A binder for the Arf-GAP domain of human GIT1 must cover a surface of mixed chemistry. Leucine, isoleucine, methionine and tryptophan side chains lie among polar and positively charged groups, and the problem is to bury the former without stranding the latter away from water or a partner.

Target sequence: MSRKGPRAEVCADCSAPDPGWASISRGVLVCDECCSVHRSLGRHISIVKHLRHSAWPPTLLQMVHTLASNGANSIWEHSLLDPAQVQSGRRKANPQDKVHPIKSEFIRAKYQMLAFVHKLPCRD

Starting binder, a helical miniprotein of 68 residues: MNFSERSDSLVRILLPFLKRFKAENGDNIPGEDKKFMRFLVHLALFLKDNFGVKLSEDDKEFVREVLQ

Computed backbone of the complex, before any changes:
């Protein structure tokens, strides 16, 4: 097998392969299961579009894939990637985790509670 | 790569794409796609304001025009 383009895309929330959806208010790609949780959060938190079945301007479709390839998800998961923050007591979901409560609690913490984003120094 | 370096890379990717998108589509953009474009501009501002990413004066002018 030889893939000539970018590395295979994975769900930003659980790392499942071949995500079918994008959140256009968070700039990430998500799988079907995580997409269902995004929908439950409400459009004020996350707005999702299907990568293949929704209408997209080609430039914006390219941009959402470019964000995924260039690590835009790290904005939302900053403290999970910082060694000083790895002992926060929370871990990223895995593909095999149950949607409820594991993926749903992680996704709520990530996008609704903003638990893992970079925190401004004056708030600590 | 630290987050500041990643943030700078993201901004250097975001702004040329947004400038191209606006040039190709003008102001005739569907509502949800307009929200995505505005998200990308707000992301660039967030990275500038919070992680030390520098924007040129041309970039700043473009950002202001999109958000107006």
């Amino acid at each position: 097998m030889s893939r000539k383009g970018p590395r295979a895309e994975v769900c930003a929330d659980c790392s499942a392969p071949d995500p079918g959806w994008a959140s256009i208010s968070r700039g990430v790609l998500v799988c079907d299961e995580c997409c269902s949780v995004h929908r439950s959060l409400g459009r004020h938190i996350s707005i999702v579009k299907h990568l293949r079945h929704s209408a997209w301007p080609p430039t914006l479709l390219q941009m959402v894939h470019t964000l995924a390839s260039n690590g835009a998800n790290s904005i939302w998961e900053h403290s999970l990637l910082d060694p000083a923050q790895v002992q926060s007591g929370r871990r990223k979901a895995n593909p095999q985790d149950k949607v409820h409560p594991i993926k749903s609690e992680f996704i709520r913490a990530k996008y609704q509670m903003l638990a893992f984003v970079h925190k401004l120094p004056c708030r600590d | 790569m630290n987050f500041s370096e990643r943030s700078d890379s993201l901004v250097r990717i975001l702004l040329p794409f947004l400038k191209r998108f606006k040039a190709e589509n003008g102001d005739n953009i569907p509502g949800e796609d307009k929200k995505f474009m505005r998200f990308l501009v707000h992301l660039a501002l967030f990275l500038k304001d919070n992680f030390g990413v520098k924007l040129s004066e041309d970039d700043k002018e473009f950002v202001r025009e999109v958000l107006q």

The structures and binding effects described here are computed, so they are plausible estimates rather than measurements. Each mutant is built on and compared with the reference, meaning the best design so far. All mutations are in the binder.

## Mutant 1: position 3

Phenylalanine 3, which rests on target Ser74 and Ile75 from the first helix, is changed to isoleucine. Predicted binding is essentially unchanged, and the reference stays. Ile3 keeps target Ser74 and exchanges Ile75 for His78, apparently an even trade.

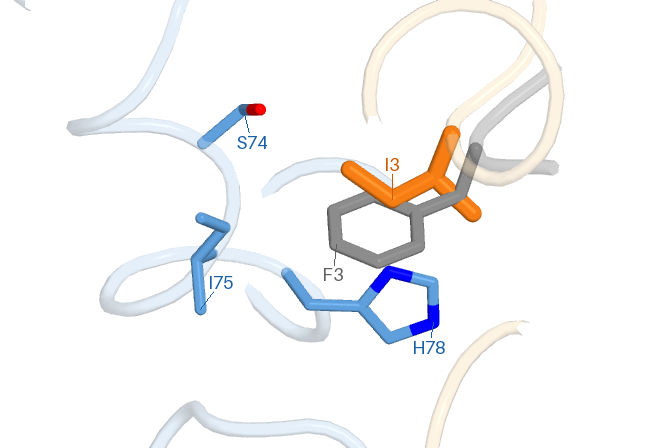
Phenylalanine 3 (gray) to isoleucine (orange), with target Ser74, Ile75 and His78 in blue. In every panel, a dashed line is a polar contact in that particular model; the text goes by what most predictions agree on, which may be fewer bonds.

## Mutant 2: position 21

Phenylalanine 21 to leucine alters a first-helix residue lying against target Pro57, Thr59 and Leu60. The mutation is predicted to impair binding and is set aside. No reliable binding geometry emerges, so lost contact area is only a possible explanation.

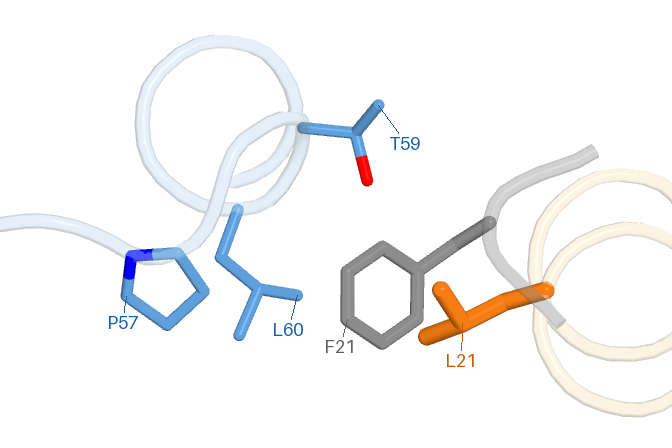
Phenylalanine 21 to leucine, beside target Pro57, Thr59 and Leu60.

## Mutant 3: position 36

In the second helix, phenylalanine 36 to tyrosine adds a hydroxyl to a ring contacting target Ile24, Trp56, Leu60, Val64 and Leu67. Binding is predicted to stay level, so the reference stands. The binder shifts, perhaps to accommodate the hydroxyl, and Tyr36 meets target Ile24, Ile47 and Leu60.

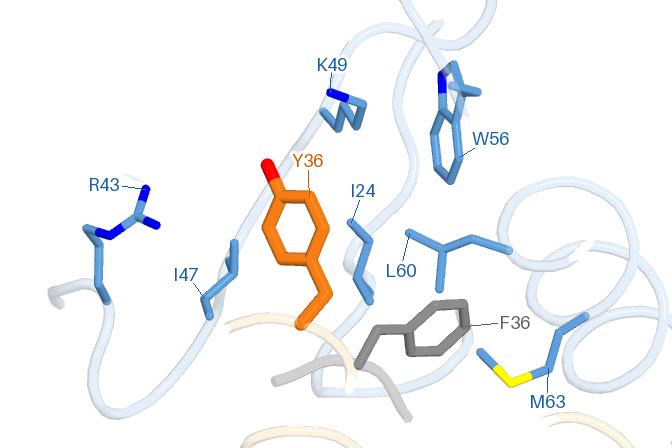
Phenylalanine 36 to tyrosine, among target residues including Ile24, Ile47, Trp56 and Leu60.

## Mutant 4: positions 14, 21 and 50

This mutant combines leucine 14 to valine, phenylalanine 21 to methionine and asparagine 50 to isoleucine. Leu14 contacts target Met63 and Leu67, Phe21 covers the patch around target Pro57, and Asn50 grazes target Leu120. The set is predicted to diminish binding greatly and is dropped. The binder cannot be placed with confidence; thinning two hydrophobic contacts may be responsible, but no mutation is isolated.

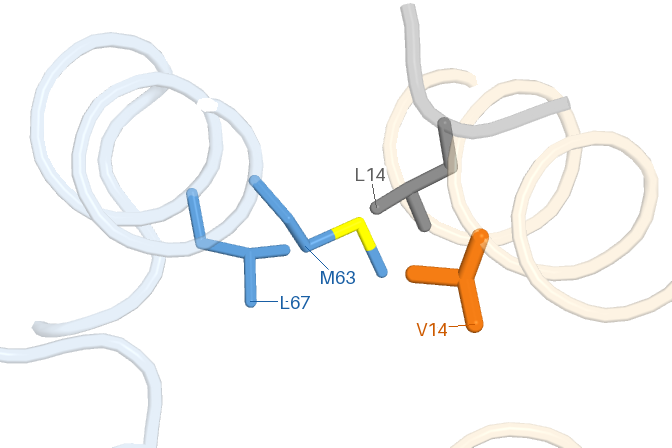
Leucine 14 to valine, with target Met63 and Leu67.

## Mutant 5: positions 43, 50 and 51

The second helix receives leucine 43 to tyrosine, asparagine 50 to threonine and phenylalanine 51 to tyrosine. Leu43 sits against target Ile75, while Asn50 and Phe51 skim target Leu120 and His118, respectively. Together the mutations are predicted to impair binding, and none is kept. The modelled complex is too uncertain to show why.

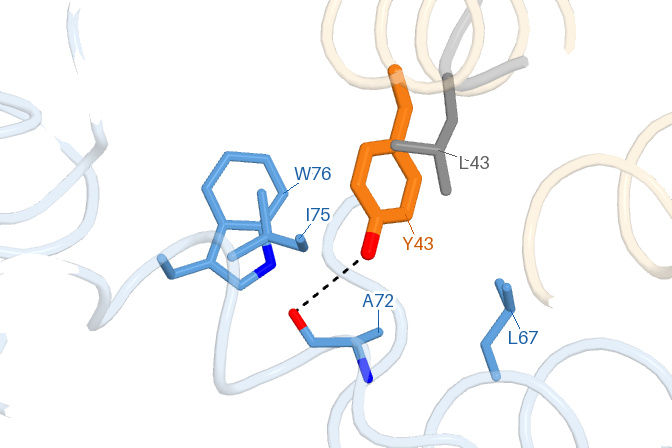
Leucine 43 to tyrosine, near target Leu67, Ala72, Ile75 and Trp76.

## Mutant 6: positions 3, 21 and 40

Phenylalanine 3 to isoleucine and phenylalanine 21 to leucine return, joined by leucine 40 to alanine. The two rings occupy the patches around target Ile75 and Pro57, and Leu40, in the second helix, contacts target Met63 and Leu67. The combination is predicted to boost binding greatly and becomes the reference.

The binder settles into a new position. Ile3 meets target Ile75, His78 and His118, Leu21 retains target Pro57 and Thr59, and Ala40 just reaches target Met63. Binder Arg6 gains a hydrogen bond to target Ser74. Since the first two mutations were neutral and harmful on their own, the small alanine may permit a fit that suits them, although it is never tested alone.

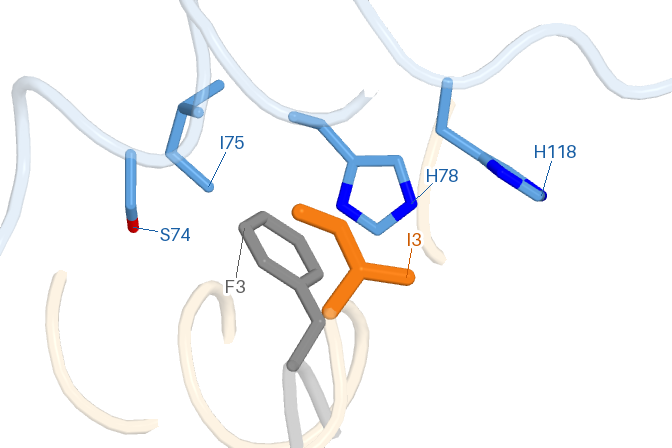
Phenylalanine 3 to isoleucine, with target Ser74, Ile75, His78 and His118.

## Mutant 7: position 14

Leucine 14 to isoleucine moves the branch point of a side chain touching target Met63 and Leu67. This is predicted to improve binding and is carried forward. Ile14 retains only target Leu67, which binder Leu10 now also contacts. The two isomers are similarly hydrophobic, so shape is the likely cause.

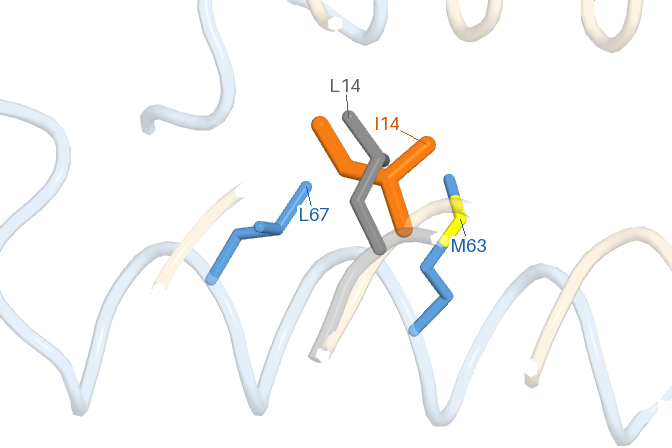
Leucine 14 to isoleucine, beside target Met63 and Leu67.

## Mutant 8: position 17

Phenylalanine 17 to histidine replaces a first-helix ring spanning target Thr59, Gln62, Met63 and Thr66. Little change in binding is predicted, and phenylalanine stays. His17 keeps all these partners except Thr66, suggesting that this partly polar patch accepts either ring.

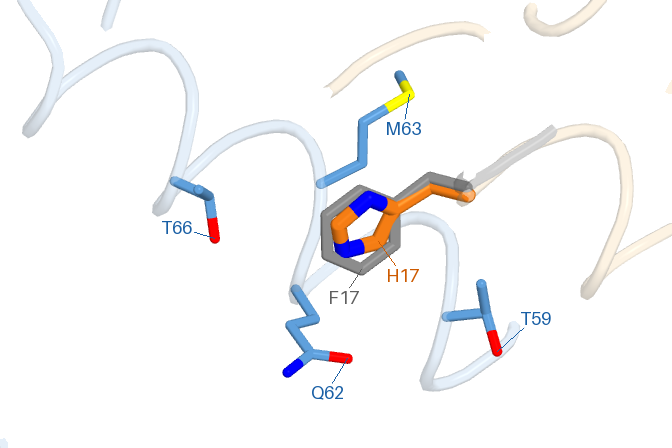
Phenylalanine 17 to histidine, with target Thr59, Gln62, Met63 and Thr66.

## Mutant 9: position 46

Phenylalanine 46, in the second helix against target Trp76 and Leu114, is changed to lysine. The mutation is predicted to impair binding severely and is rejected. Lys46 keeps target Trp76 but loses Leu114, and binder Arg6 loses its hydrogen bond to the backbone of target Asn70. A flexible, charged chain is probably a poor substitute for a ring on this nonpolar surface.

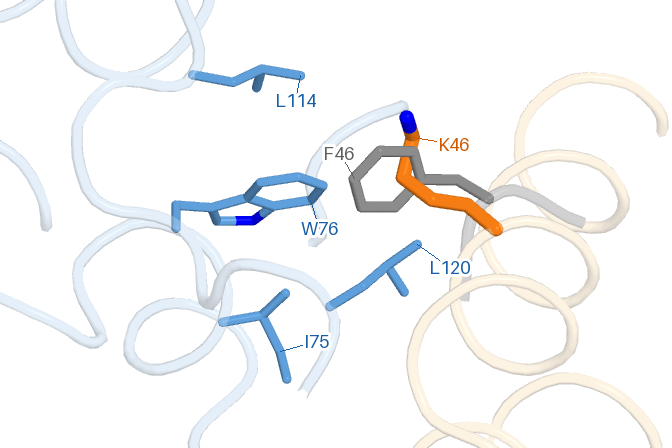
Phenylalanine 46 to lysine, near target Ile75, Trp76, Leu114 and Leu120.

## Mutant 10: positions 6, 10 and 43

Here arginine 6 to glutamine accompanies leucine 10 to phenylalanine and leucine 43 to tyrosine. Arg6 forms hydrogen bonds with target Asn70 and Ser74. Leu10 contacts target Leu67, Ala72 and Ile75, and Leu43 contacts target Ser25, Arg26 and Trp76. These changes are predicted to diminish binding sharply and are discarded. With no dependable structure, lost hydrogen bonds and crowding remain conjectures. Both mutants containing Tyr43 fare poorly, but each carries other mutations.

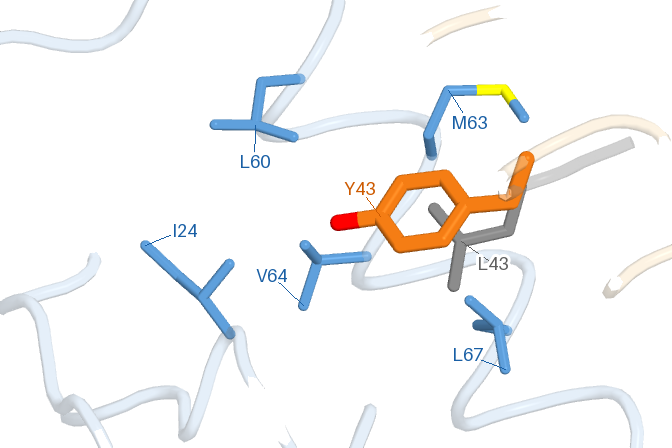
Leucine 43 to tyrosine, with the old binder superimposed on the new placement, near target Ile24, Leu60, Met63, Val64 and Leu67.

## Mutant 11: position 39

Phenylalanine 39 to alanine removes a second-helix ring from target Ser25 and Ile47. It is predicted to improve binding slightly, giving a new reference. Ala39 only brushes target Ile24, Ser25 and Ile47, while binder Leu10 regains target Asn70. The ring may have been marginally in the way, though the contacts do not establish this.

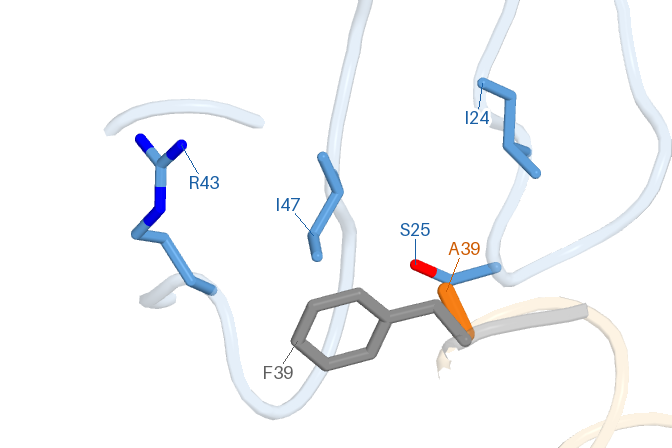
Phenylalanine 39 to alanine, with target Ile24, Ser25, Arg43 and Ile47.

## Mutant 12: position 33

Aspartate 33 to tryptophan enlarges a second-helix residue touching target Pro57. Predicted binding hardly moves, and the mutation is not adopted. Trp33 finds no further partner. Binder Glu32 gains a salt bridge to target Lys49, but binder Leu21 leaves target Pro57, so gains and losses may cancel.

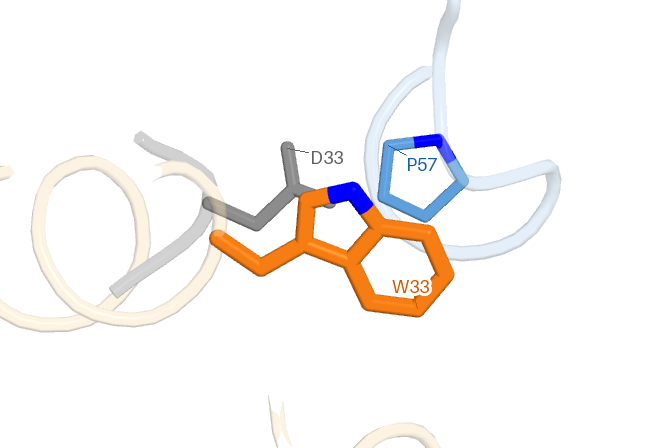
Aspartate 33 to tryptophan, beside target Pro57.

## Mutant 13: position 20

Arginine 20 to lysine preserves the charge of a first-helix residue that touches target Thr59 and donates a hydrogen bond to target Gln62. The predicted effect is neutral, and arginine remains. Lys20 keeps the contact but not the hydrogen bond, which presumably contributes little.

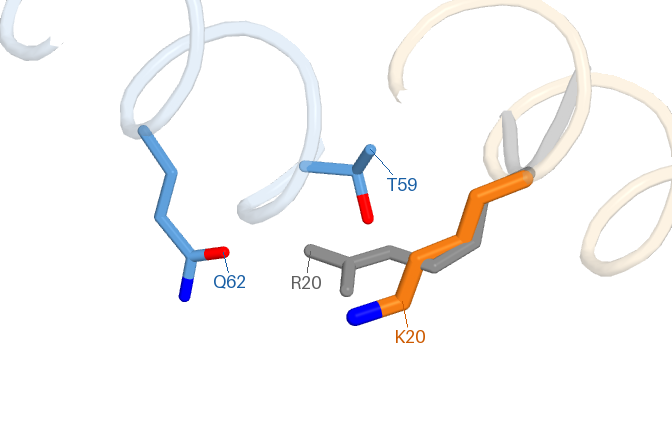
Arginine 20 to lysine, with target Thr59 and Gln62.

## Mutant 14: position 33

Aspartate 33 to tyrosine again varies the neighbor of target Pro57. Binding is expected to match the reference, which is retained. Tyr33 touches the same proline, and binder Glu32 pairs with target Lys49. Neither charge nor size appears to matter much here.

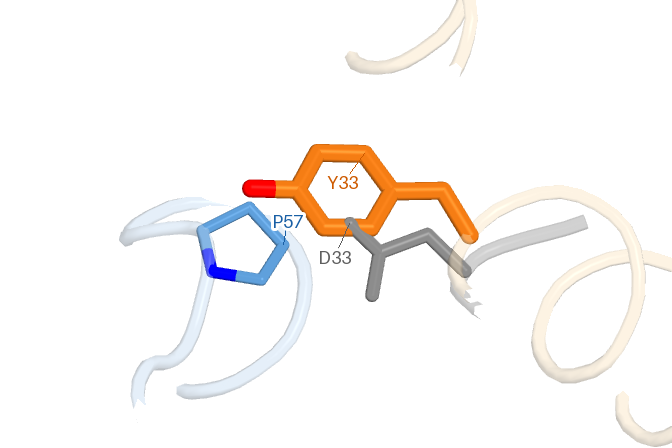
Aspartate 33 to tyrosine, beside target Pro57.

## Mutant 15: position 36

Phenylalanine 36, now lying against target Ile24, Ile47, Lys49 and Leu60, is changed to aspartate. No appreciable change in binding is predicted, so the reference holds. Asp36 retains target Ile24 and forms a salt bridge with target Lys49. The ion pair may offset lost packing, or the ring may simply contribute little.

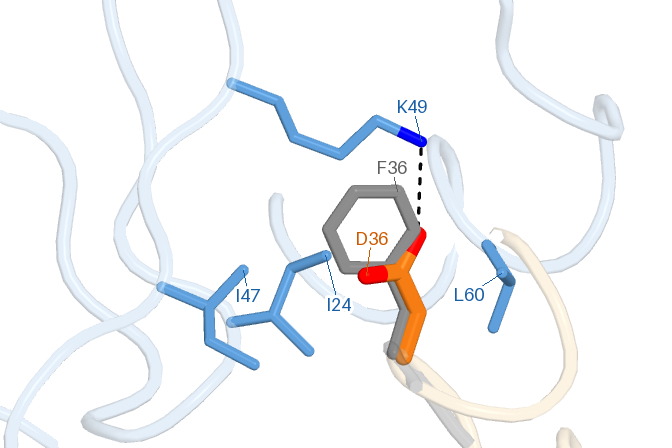
Phenylalanine 36 to aspartate, with target Ile24, Ile47, Lys49 and Leu60.

## Mutant 16: position 36

Phenylalanine 36 to isoleucine presents a branched chain to the same four target residues. This leaves predicted binding about the same and is not kept. Ile36 reaches all but target Ile47, so aromaticity seems unnecessary.

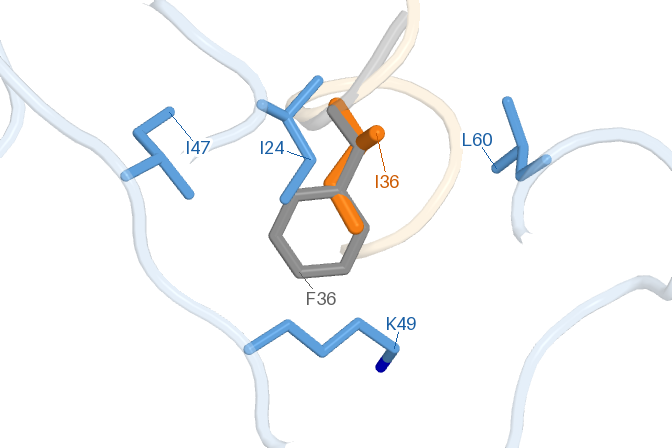
Phenylalanine 36 to isoleucine, with target Ile24, Ile47, Lys49 and Leu60.

## Mutant 17: position 3

Isoleucine 3 to asparagine puts an amide where a hydrocarbon meets target Ile75, His78 and His118. The prediction is for comparable binding, and isoleucine stays. Asn3 keeps the first two partners and forms a hydrogen bond with the backbone of target His118, which may repay the cost of removing the amide from water.

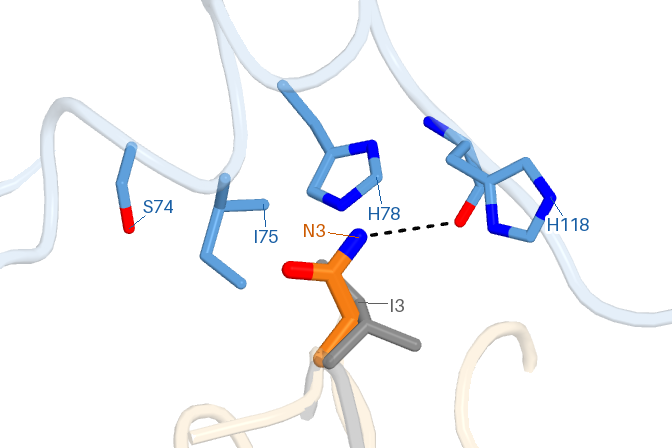
Isoleucine 3 to asparagine, near target Ser74, Ile75, His78 and His118.

## Mutant 18: position 36

Phenylalanine 36 to methionine replaces the ring on target Ile24, Ile47, Lys49 and Leu60 with a flexible chain. Predicted binding is again similar, and the reference is unchanged. Met36 exchanges target Ile47 for Trp56, consistent with a permissive position.

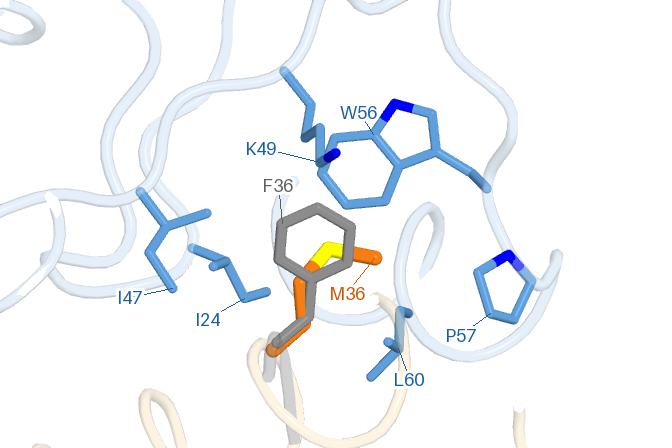
Phenylalanine 36 to methionine, among target Ile24, Ile47, Lys49, Trp56, Pro57 and Leu60.

## What the target favors

The best design is mutant 11, which is predicted to bind far better than the start. It carries phenylalanine 3 to isoleucine, leucine 14 to isoleucine, phenylalanine 21 to leucine, phenylalanine 39 to alanine and leucine 40 to alanine.

Its sequence: MNISERSDSLVRIILPFLKRLKAENGDNIPGEDKKFMRAAVHLALFLKDNFGVKLSEDDKEFVREVLQ

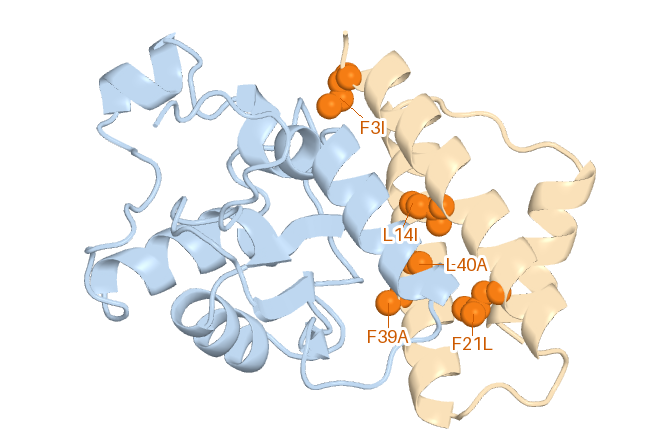
The final complex, with the target in pale blue, the binder in pale orange and side chains that differ from the start as orange spheres.

Along the binder's first helix, the predictions favor aliphatic side chains at positions 10, 13 and 14 around target Leu67, with isoleucine preferred to leucine at 14. Binder Arg6 supplies hydrogen bonds to target Asn70 and Ser74, a ring at 17 covers target Gln62 and Met63, and Leu21 meets target Pro57, although that leucine is favored only in combination. In the second helix, the predictions favor Leu43 and Phe46 against target Trp76, with alanine at 39 and, as part of a combination, at 40.

Binder positions 3, 20, 33 and 36 tolerate the replacements tried, without predicted gain from any one alone. The predictions argue against lysine at 46, against trimming positions 14 and 21 in the starting background, and against the combinations that put tyrosine at 43, especially the one that also replaces Arg6 and Leu10.